Designing a minibinder against a tyrosine-type recombinase/integrase

The target was a tyrosine-type recombinase/integrase from Enterobacteriaceae.

Target sequence: MAKTSAVTPEQAKQIEAVLRQRSEVAADARKLNLQLALRISDLLSVRYDDVQGKFLRLKEGKTGKQRELVLNTEALKLLKRRRKQNPEDIFVFQSKSNRVKGQEPKPVSRVFVAQAIKEASLGIVEPGISVATHSARKTRARALLKAGTPIEVISRMLNHSSPAVTMTYLDITQDEVNQTYQMVI

Starting binder sequence: QSRAELLFQLFAEFYEDAKDDGDRERAEQIEDFFARRAGAGVEDYRGEPSDLSDEQADELIDEFDEWLNQ

The two are predicted to dock like this:
Amino acid sequence: MAKTSAVTPEQAKQIEAVLRQRSEVAADARKLNLQLALRISDLLSVRYDDVQGKFLRLKEGKTGKQRELVLNTEALKLLKRRRKQNPEDIFVFQSKSNRVKGQEPKPVSRVFVAQAIKEASLGIVEPGISVATHSARKTRARALLKAGTPIEVISRMLNHSSPAVTMTYLDITQDEVNQTYQMVI
Amino acid sequence: QSRAELLFQLFAEFYEDAKDDGDRERAEQIEDFFARRAGAGVEDYRGEPSDLSDEQADELIDEFDEWLNQ
């Protein structure tokens, strides 16, 4: 089975169009995660009450650490639209399935979102490349690297234990390392 | 795509994402879940045919989904 990969900006647009036709909630989850780069479990757990002004406050499930994220214009626009369409929801990505009928509100499942994304990416990415729920997270991180963001900053954004984890995550190549030697001091 | 193939693709996705993201403990938990429930190790999902029926695979997909949300 193929490793999860970042996609190009063009592929991301194509995937979003197909995904939105299949599931608006899954498309919105992926679209928000292109801005936040959260682990899918943390993204899907976001409540509207976690949003205060332009800030999102959450407790990461992996680490138990509290985090505060600044929401950019695109993230705020998406949150506002979903709230308007779902004024009584507790979770931003709340499940409306029959399986939650008569239970406390809960978000859509990770498996549902993962399956929707896999189906939407067929024919858009090359054979052997897997697009998954964390693809948006890797896609944003790769875009930041290309834009010149220091890897230590990206590592902190991803909440990795060290920059070494992030270097592996982003597939930093020997050619990229070799180019650092071109600078004479 | 068969339901068993989907099951193994979902397993691989969450396993590889955990590994890639530096979460060894979570990757091991996912691997252990599959070993206990499907009799599969990491290497088995990488291309081995599955003997699971579609119904068995769907049950495991639901169990995996529930387990992930704990």
């Amino acid at each position: 089975m193929a490793k999860t990969s970042a996609v190009t900006p063009e592929q991301a647009k194509q995937i979003e169009a197909v995904l939105r036709q299949r599931s608006e909630v899954a498309a919105d989850a992926r679209k928000l995660n292109l801005q936040l780069a959260l682990r899918i479990s943390d993204l899907l757990s976001v409540r509207y009450d976690d949003v205060q002004g332009k800030f999102l406050r959450l407790k990461e499930g992996k680490t138990g650490k509290q985090r505060e994220l600044v929401l950019n214009t695109e993230a705020l626009k998406l949150l506002k639209r979903r709230r308007k369409q779902n004024p009584e929801d507790i979770f931003v990505f709340q499940s409306k399935s029959n399986r939650v009928k008569g239970q406390e509100p809960k978000p859509v499942s990770r498996v549902f979102v993962a399956q929707a994304i896999k189906e939407a990416s067929l024919g858009i990415v090359e054979p052997g490349i897997s697009v998954a729920t964390h693809s948006a997270r890797k896609t944003r991180a790769r875009a930041l690297l290309k834009a010149g963001t220091p890897i230590e900053v990206i590592s902190r954004m991803l909440n990795h234990s060290s920059p070494a984890v992030t270097m592996t995550y982003l597939d930093i190549t020997q050619d990229e390392v070799n180019q650092t030697y071109q600078m004479v001091i | 795509q068969s339901r068993a193939e989907l099951l193994f693709q979902l397993f691989a996705e969450f396993y590889e994402d955990a590994k890639d993201d530096g979460d060894r403990e979570r990757a091991e938990q996912i691997e252990d879940f599959f070993a206990r429930r499907a009799g599969a190790g990491v290497e088995d999902y990488r291309g081995e045919p599955s003997d699971l029926s579609d119904e068995q695979a769907d049950e495991l997909i639901d169990e995996f989904d529930e387990w992930l949300n704990q």

All structures and outcomes described here were predicted by computation, and none was measured in an experiment.

The D23Q variant was predicted to be a far worse binder than the starting design, which remained the template for further substitutions. Binder Asp23, in the loop after helix 1, had rested against target Lys62, whereas the variant could not be placed reliably on the target. Aspartate often stabilizes turns, so its loss may have disturbed the loop.

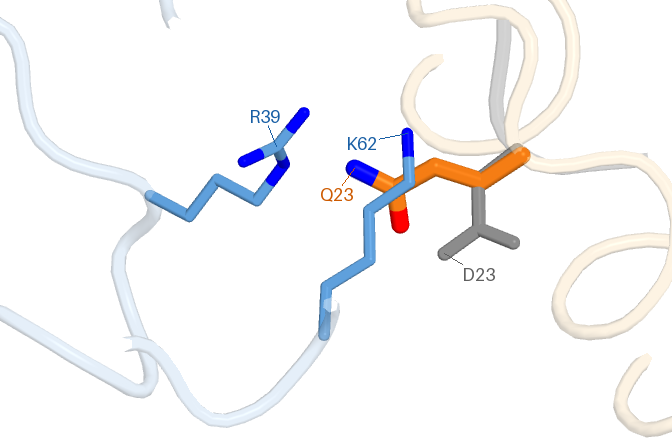
D23Q is laid onto the earlier design's pose near target Arg39 and Lys62, with the old side chain gray, the new one orange and target residues blue. The close-ups each come from a single predicted structure, whose polar contacts are dashed; only those that persist from model to model count as bonds in the text.

The binder with D20E was predicted to outbind the template. In helix 1, Glu20 kept the salt bridge to target Lys138 and the packing against target Tyr169, but gave up the bridge to target Lys3. Elsewhere, binder Gln1 and Phe14 gained contacts with target Leu122 and Val111, respectively, suggesting that the longer acid let the helix settle more favorably. This variant became the template.

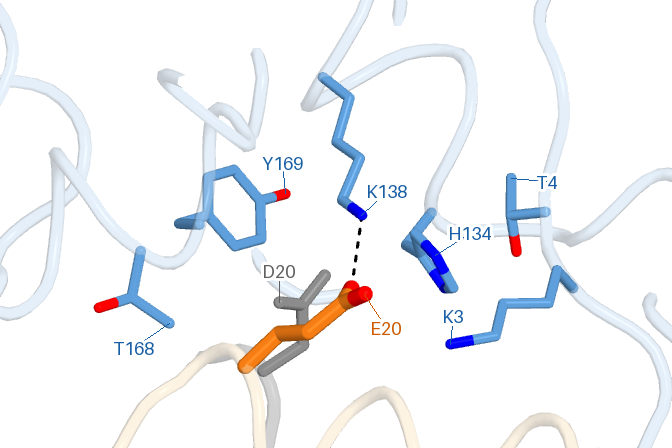
D20E is shown with target Lys3, Thr4, His134, Lys138, Thr168 and Tyr169.

The E13D/D62E variant was expected to bind less strongly than the template. In helix 1, the shorter Asp13 still paired with target Lys118 but traded hydrogen bonding to target Thr133 for target Ser130. In helix 3, Glu62 only grazed target Arg99, the former salt-bridge partner of Asp62. Either loss could have mattered, and neither substitution was kept.

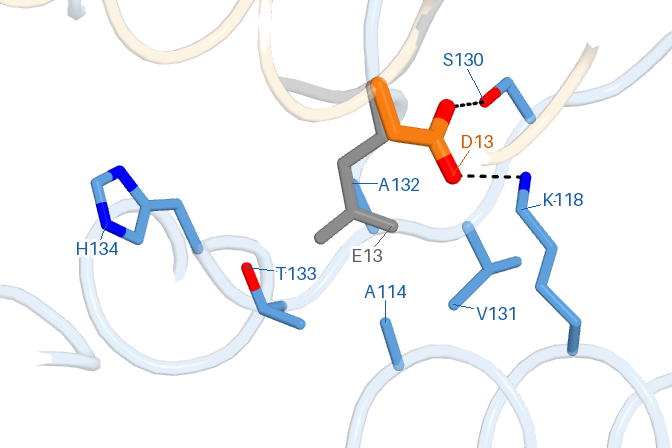
E13D is shown with target residues including Lys118, Ser130, Ala132 and Thr133.

Predicted affinity for the D17Q/Y45E variant went up. Asp17 in helix 1 had only brushed target His134, but Gln17 lay against it and hydrogen-bonded to both it and target Thr133. Binder Leu10 also gained contact with target Gln115, while loop position 45 made no lasting contact before or after. The longer amide offered a plausible explanation, although it was not tested alone. Both substitutions entered the template.

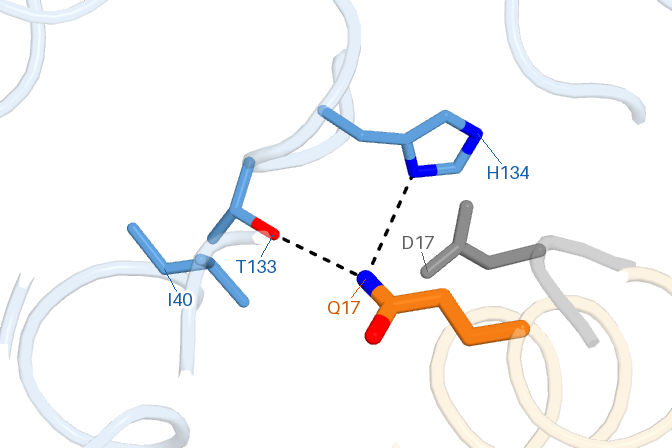
D17Q is shown with target Ile40, Thr133 and His134.

The L6H variant was modelled as a far worse binder than the template and was discarded. Leu6 in helix 1 had nestled against target Gln115 and Lys118, and with histidine no dependable binding arrangement emerged. The hydrocarbon stems of those target side chains probably suited leucine better than a polar ring.

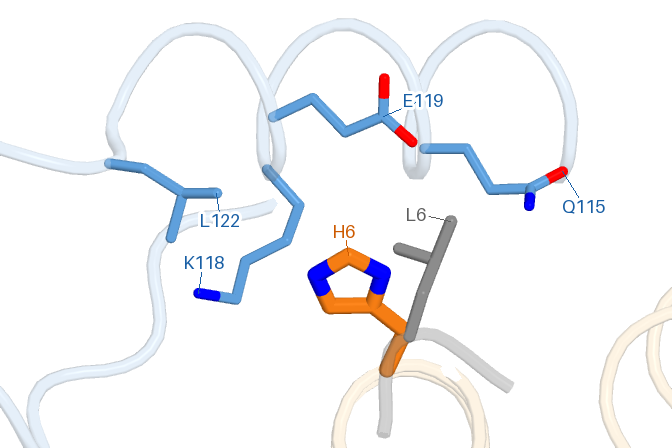
L6H is shown with target Gln115, Lys118, Glu119 and Leu122.

The binder with E13Y/D65I was predicted to underperform the template by a wide margin. Glu13 had engaged target Lys118 and Thr133, while Asp65 in helix 3 had hydrogen-bonded to target Ser109. Tyrosine could not supply the negative charge, nor isoleucine the hydrogen bond, and the binder's position became uncertain. The pair was dropped with its separate effects unknown.

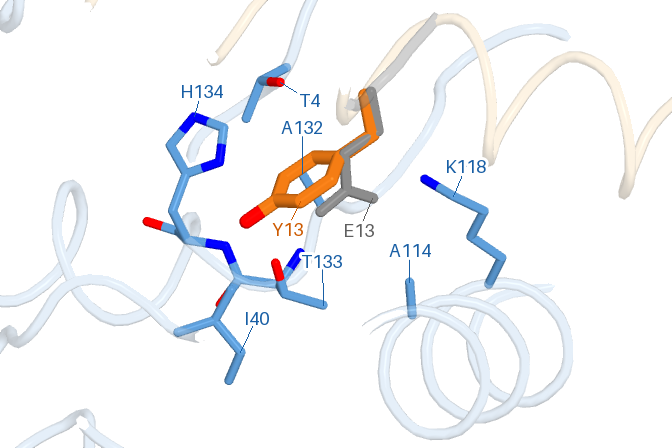
E13Y is laid onto the earlier design's pose near target residues including Lys118, Ala132 and Thr133.

The R24D/F34S variant was computed to bind more strongly than the template and replaced it. Neither helix 2 position touched the target consistently, before or after. However, binder Glu20 gained a salt bridge to target Arg137 and hydrogen bonds to target His134 and His160, while binder Gln17 lost its hydrogen bond to that same His134. The benefit therefore appeared indirect and could not be assigned to either substitution.

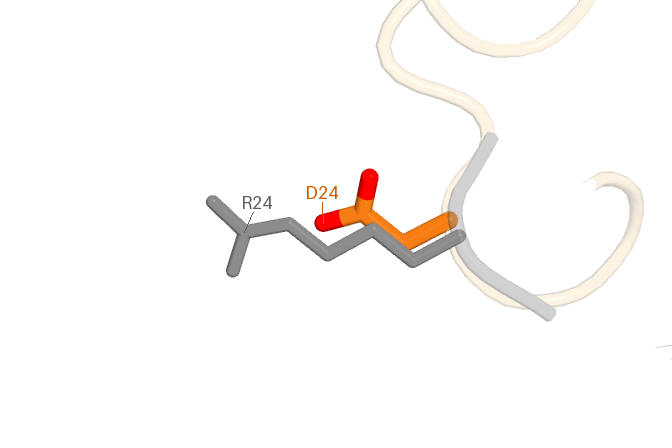
R24D is shown with no target residue close enough to be drawn.

Predicted affinity for the E48F variant stayed about the same, and the template was retained. Neither glutamate nor phenylalanine at this binder loop position engaged the target, so the aromatic ring presumably had nothing there to bury itself against.

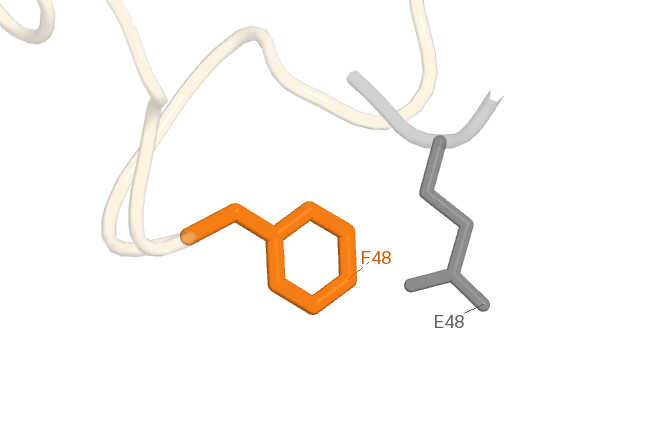
E48F is shown with the old binder laid onto the new pose and no target residue near enough to draw.

The A12V/E59A variant was predicted to be about as good a binder as the template and was not adopted. Val12 in helix 1 lost the contact that alanine had made with target Met1, which suggested that this contact contributed little. Position 59 in helix 3 had no stable target partner in either form.

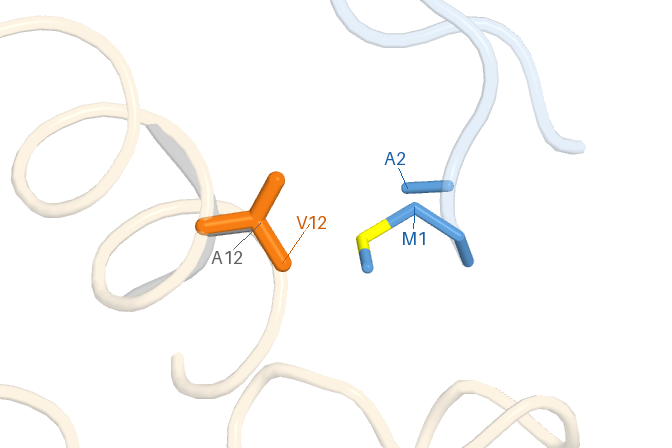
A12V is shown with target Met1 and Ala2.

The binder with G41D/P49N roughly matched the template in predicted affinity. Position 41 in helix 2 and loop position 49 remained outside the interface. Glycine and proline often shape a backbone, but replacing these together had little apparent effect, and the template stood.

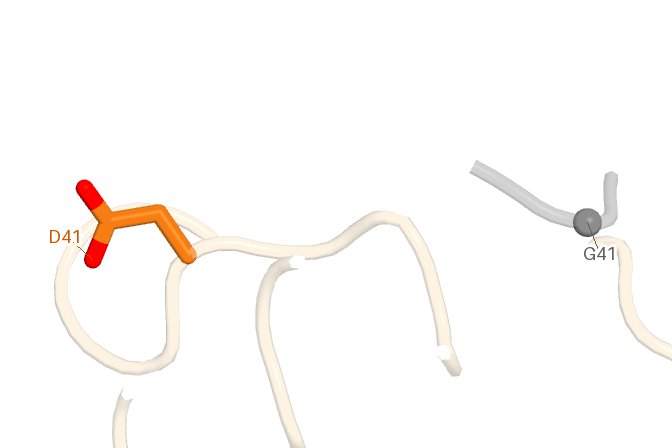
G41D is shown with the old binder laid onto the new pose and no target residue within drawing range.

The D32A/W67M variant was expected to bind less strongly than the template and was set aside. Neither position 32 in helix 2 nor position 67 in helix 3 made a persistent target contact, yet contacts along helix 1 shifted. Among the losses were the salt bridge from binder Arg3 to target Glu119 and the packing of binder Leu6 against target Gln115. Removing the bulky tryptophan may have altered the binder's internal packing, but the contacts did not establish a cause.

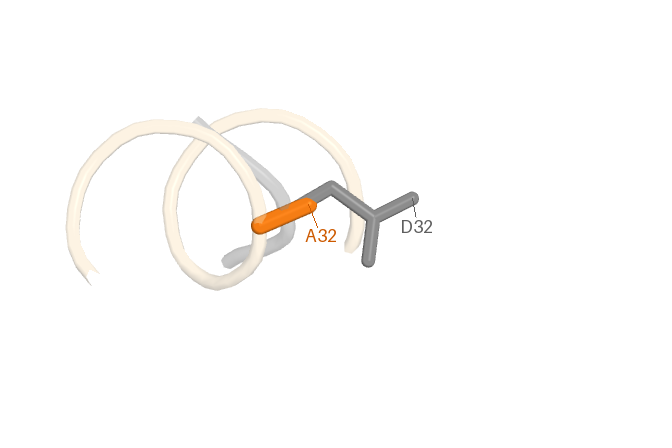
D32A is shown with no target residue close enough to be drawn.

Predicted affinity for the L10Q/E20V variant fell sharply, and no well-defined complex emerged. Leu10 in helix 1 had fitted against target Ala114, Gln115 and Lys118, while Glu20 had bonded to target His134, Arg137 and His160. The rejected pair thus put a polar group at a packing site and a nonpolar group at a polar site, and either mismatch might have sufficed.

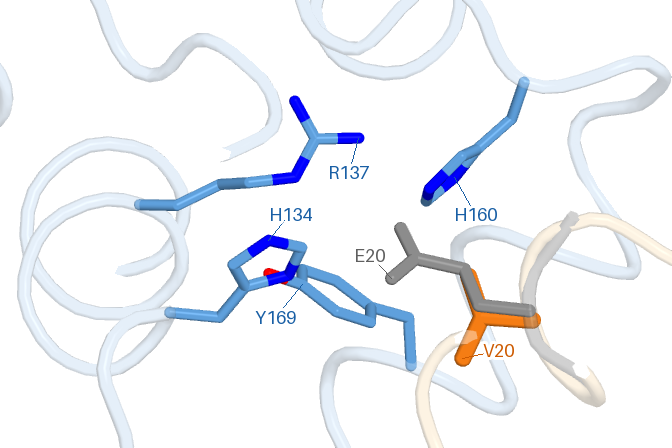
E20V is laid onto the earlier design's pose near target His134, Arg137, His160 and Tyr169.

The D21P variant was modelled as a far worse binder than the template and was not kept. Asp21, near the end of helix 1, had formed a salt bridge with target Arg39 and leaned on target Lys62. Proline lacks both the charge and a backbone amide hydrogen, so lost pairing or a distorted helix could explain why the variant found no convincing fit.

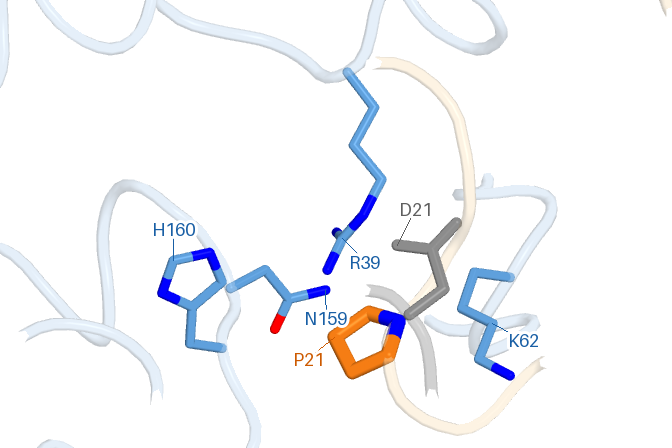
D21P is laid onto the earlier design's pose near target Arg39, Lys62, Asn159 and His160.

The binder with E13D/D23E was predicted to fall far short of the template and was discarded. Asp13 again kept the bridge to target Lys118 but lost its hydrogen bonds to target Thr133. Closer contact between binder Glu23 and target Lys62 brought no rescue. The recurring loss suggested that position 13 needed the reach of glutamate, although replacing the loop aspartate may also have been costly.

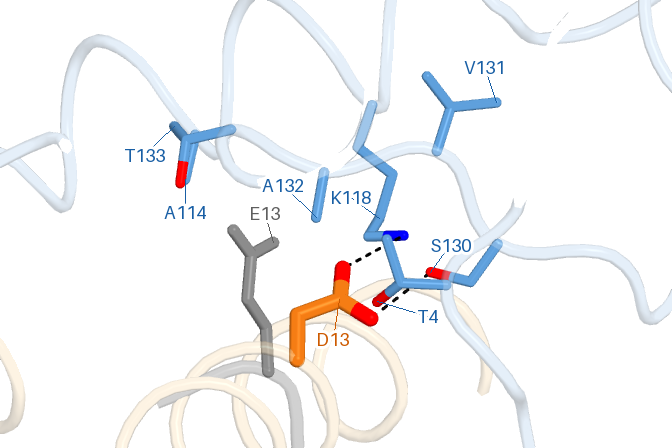
E13D is shown with target residues including Thr4, Lys118, Ser130 and Thr133.

The L10V/D65P variant was computed to bind much less strongly than the template, which was retained. Valine shortened the side chain that had met target Ala114, Gln115 and Lys118. Proline removed the hydrogen-bond partner of target Ser109 and may have bent helix 3. With no trustworthy placement of the binder, the contacts could not show which mattered more.

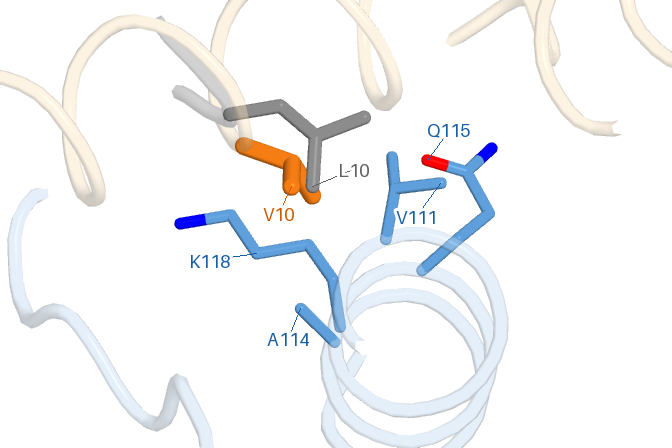
L10V is shown with target Val111, Ala114, Gln115 and Lys118.

Predicted affinity for the E20Q variant dropped steeply, and its binding geometry was unresolved. Glutamine is nearly the size of glutamate and can form hydrogen bonds, but it cannot make a salt bridge with target Arg137. This pointed to a need for negative charge at binder position 20, and Glu20 stayed.

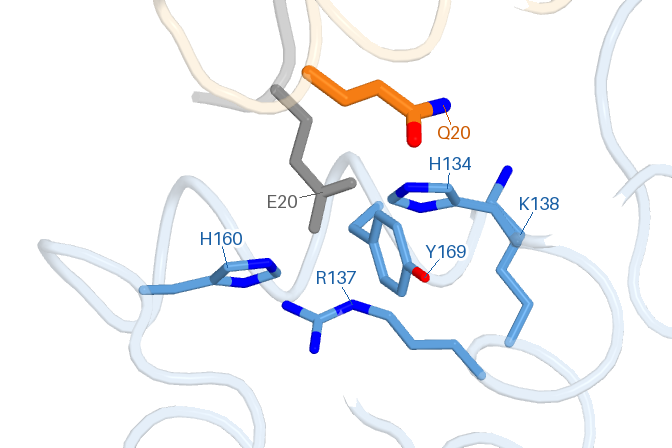
E20Q is shown with target His134, Arg137, Lys138, His160 and Tyr169.

The R26L variant was predicted to be about as good a binder as the template and was not carried forward. Arg26 in helix 2 had lain near the like-charged target Arg110 in the starting design. In the template it had no regular target contact, nor did leucine make any, so there was probably little repulsion left to relieve.

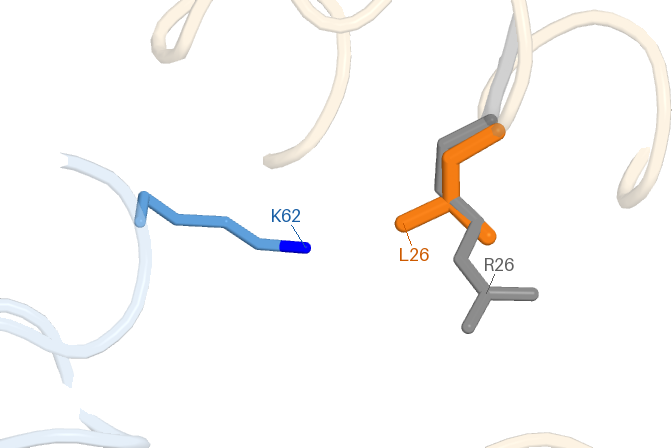
R26L is shown with target Lys62.

The best design overall carried D17Q/D20E/R24D/F34S/Y45E. It was predicted to bind far better than the starting design, through a confidently modelled interface.

Final binder sequence: QSRAELLFQLFAEFYEQAKEDGDDERAEQIEDFSARRAGAGVEDERGEPSDLSDEQADELIDEFDEWLNQ

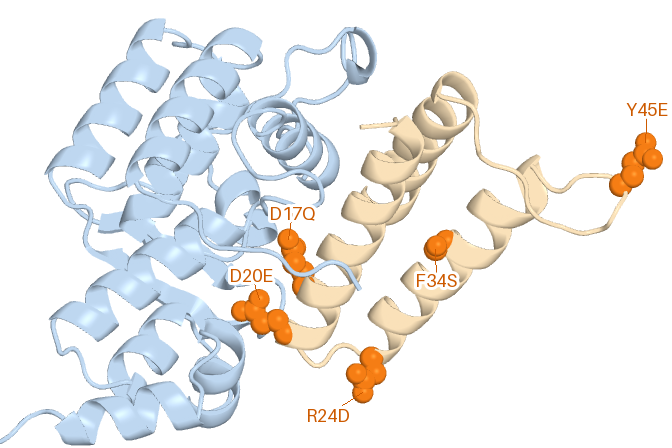
The whole final complex is shown with the target pale blue, the binder pale orange and the side chains that differ from the start as orange spheres.

The predictions favored a binder whose first helix combined nonpolar packing with well-placed acids. Binder Leu6, Leu10 and Phe14 covered the target helix running through Val111, Ala114, Gln115 and Lys118. Binder position 13 was best served by glutamate, reaching target Lys118 and Thr133, with Gln17 adding an amide partner for the same threonine. Position 20 called for both the length and the charge of glutamate beside target His134, Arg137 and His160, and position 21 suited an aspartate facing target Arg39. Helix 3 added support through Asp65, Glu66 and Leu68, which met target Ser109, Arg99 and Arg110, respectively.

The predictions argued against shortening or neutralizing the key glutamates, placing polar or smaller residues at Leu6 or Leu10, introducing proline into the contact helices and replacing loop Asp23, although several of these lessons rested on paired substitutions. Binder positions outside the interface were often tolerant, but some changes there raised or lowered predicted affinity, apparently by altering how helix 1 met the target.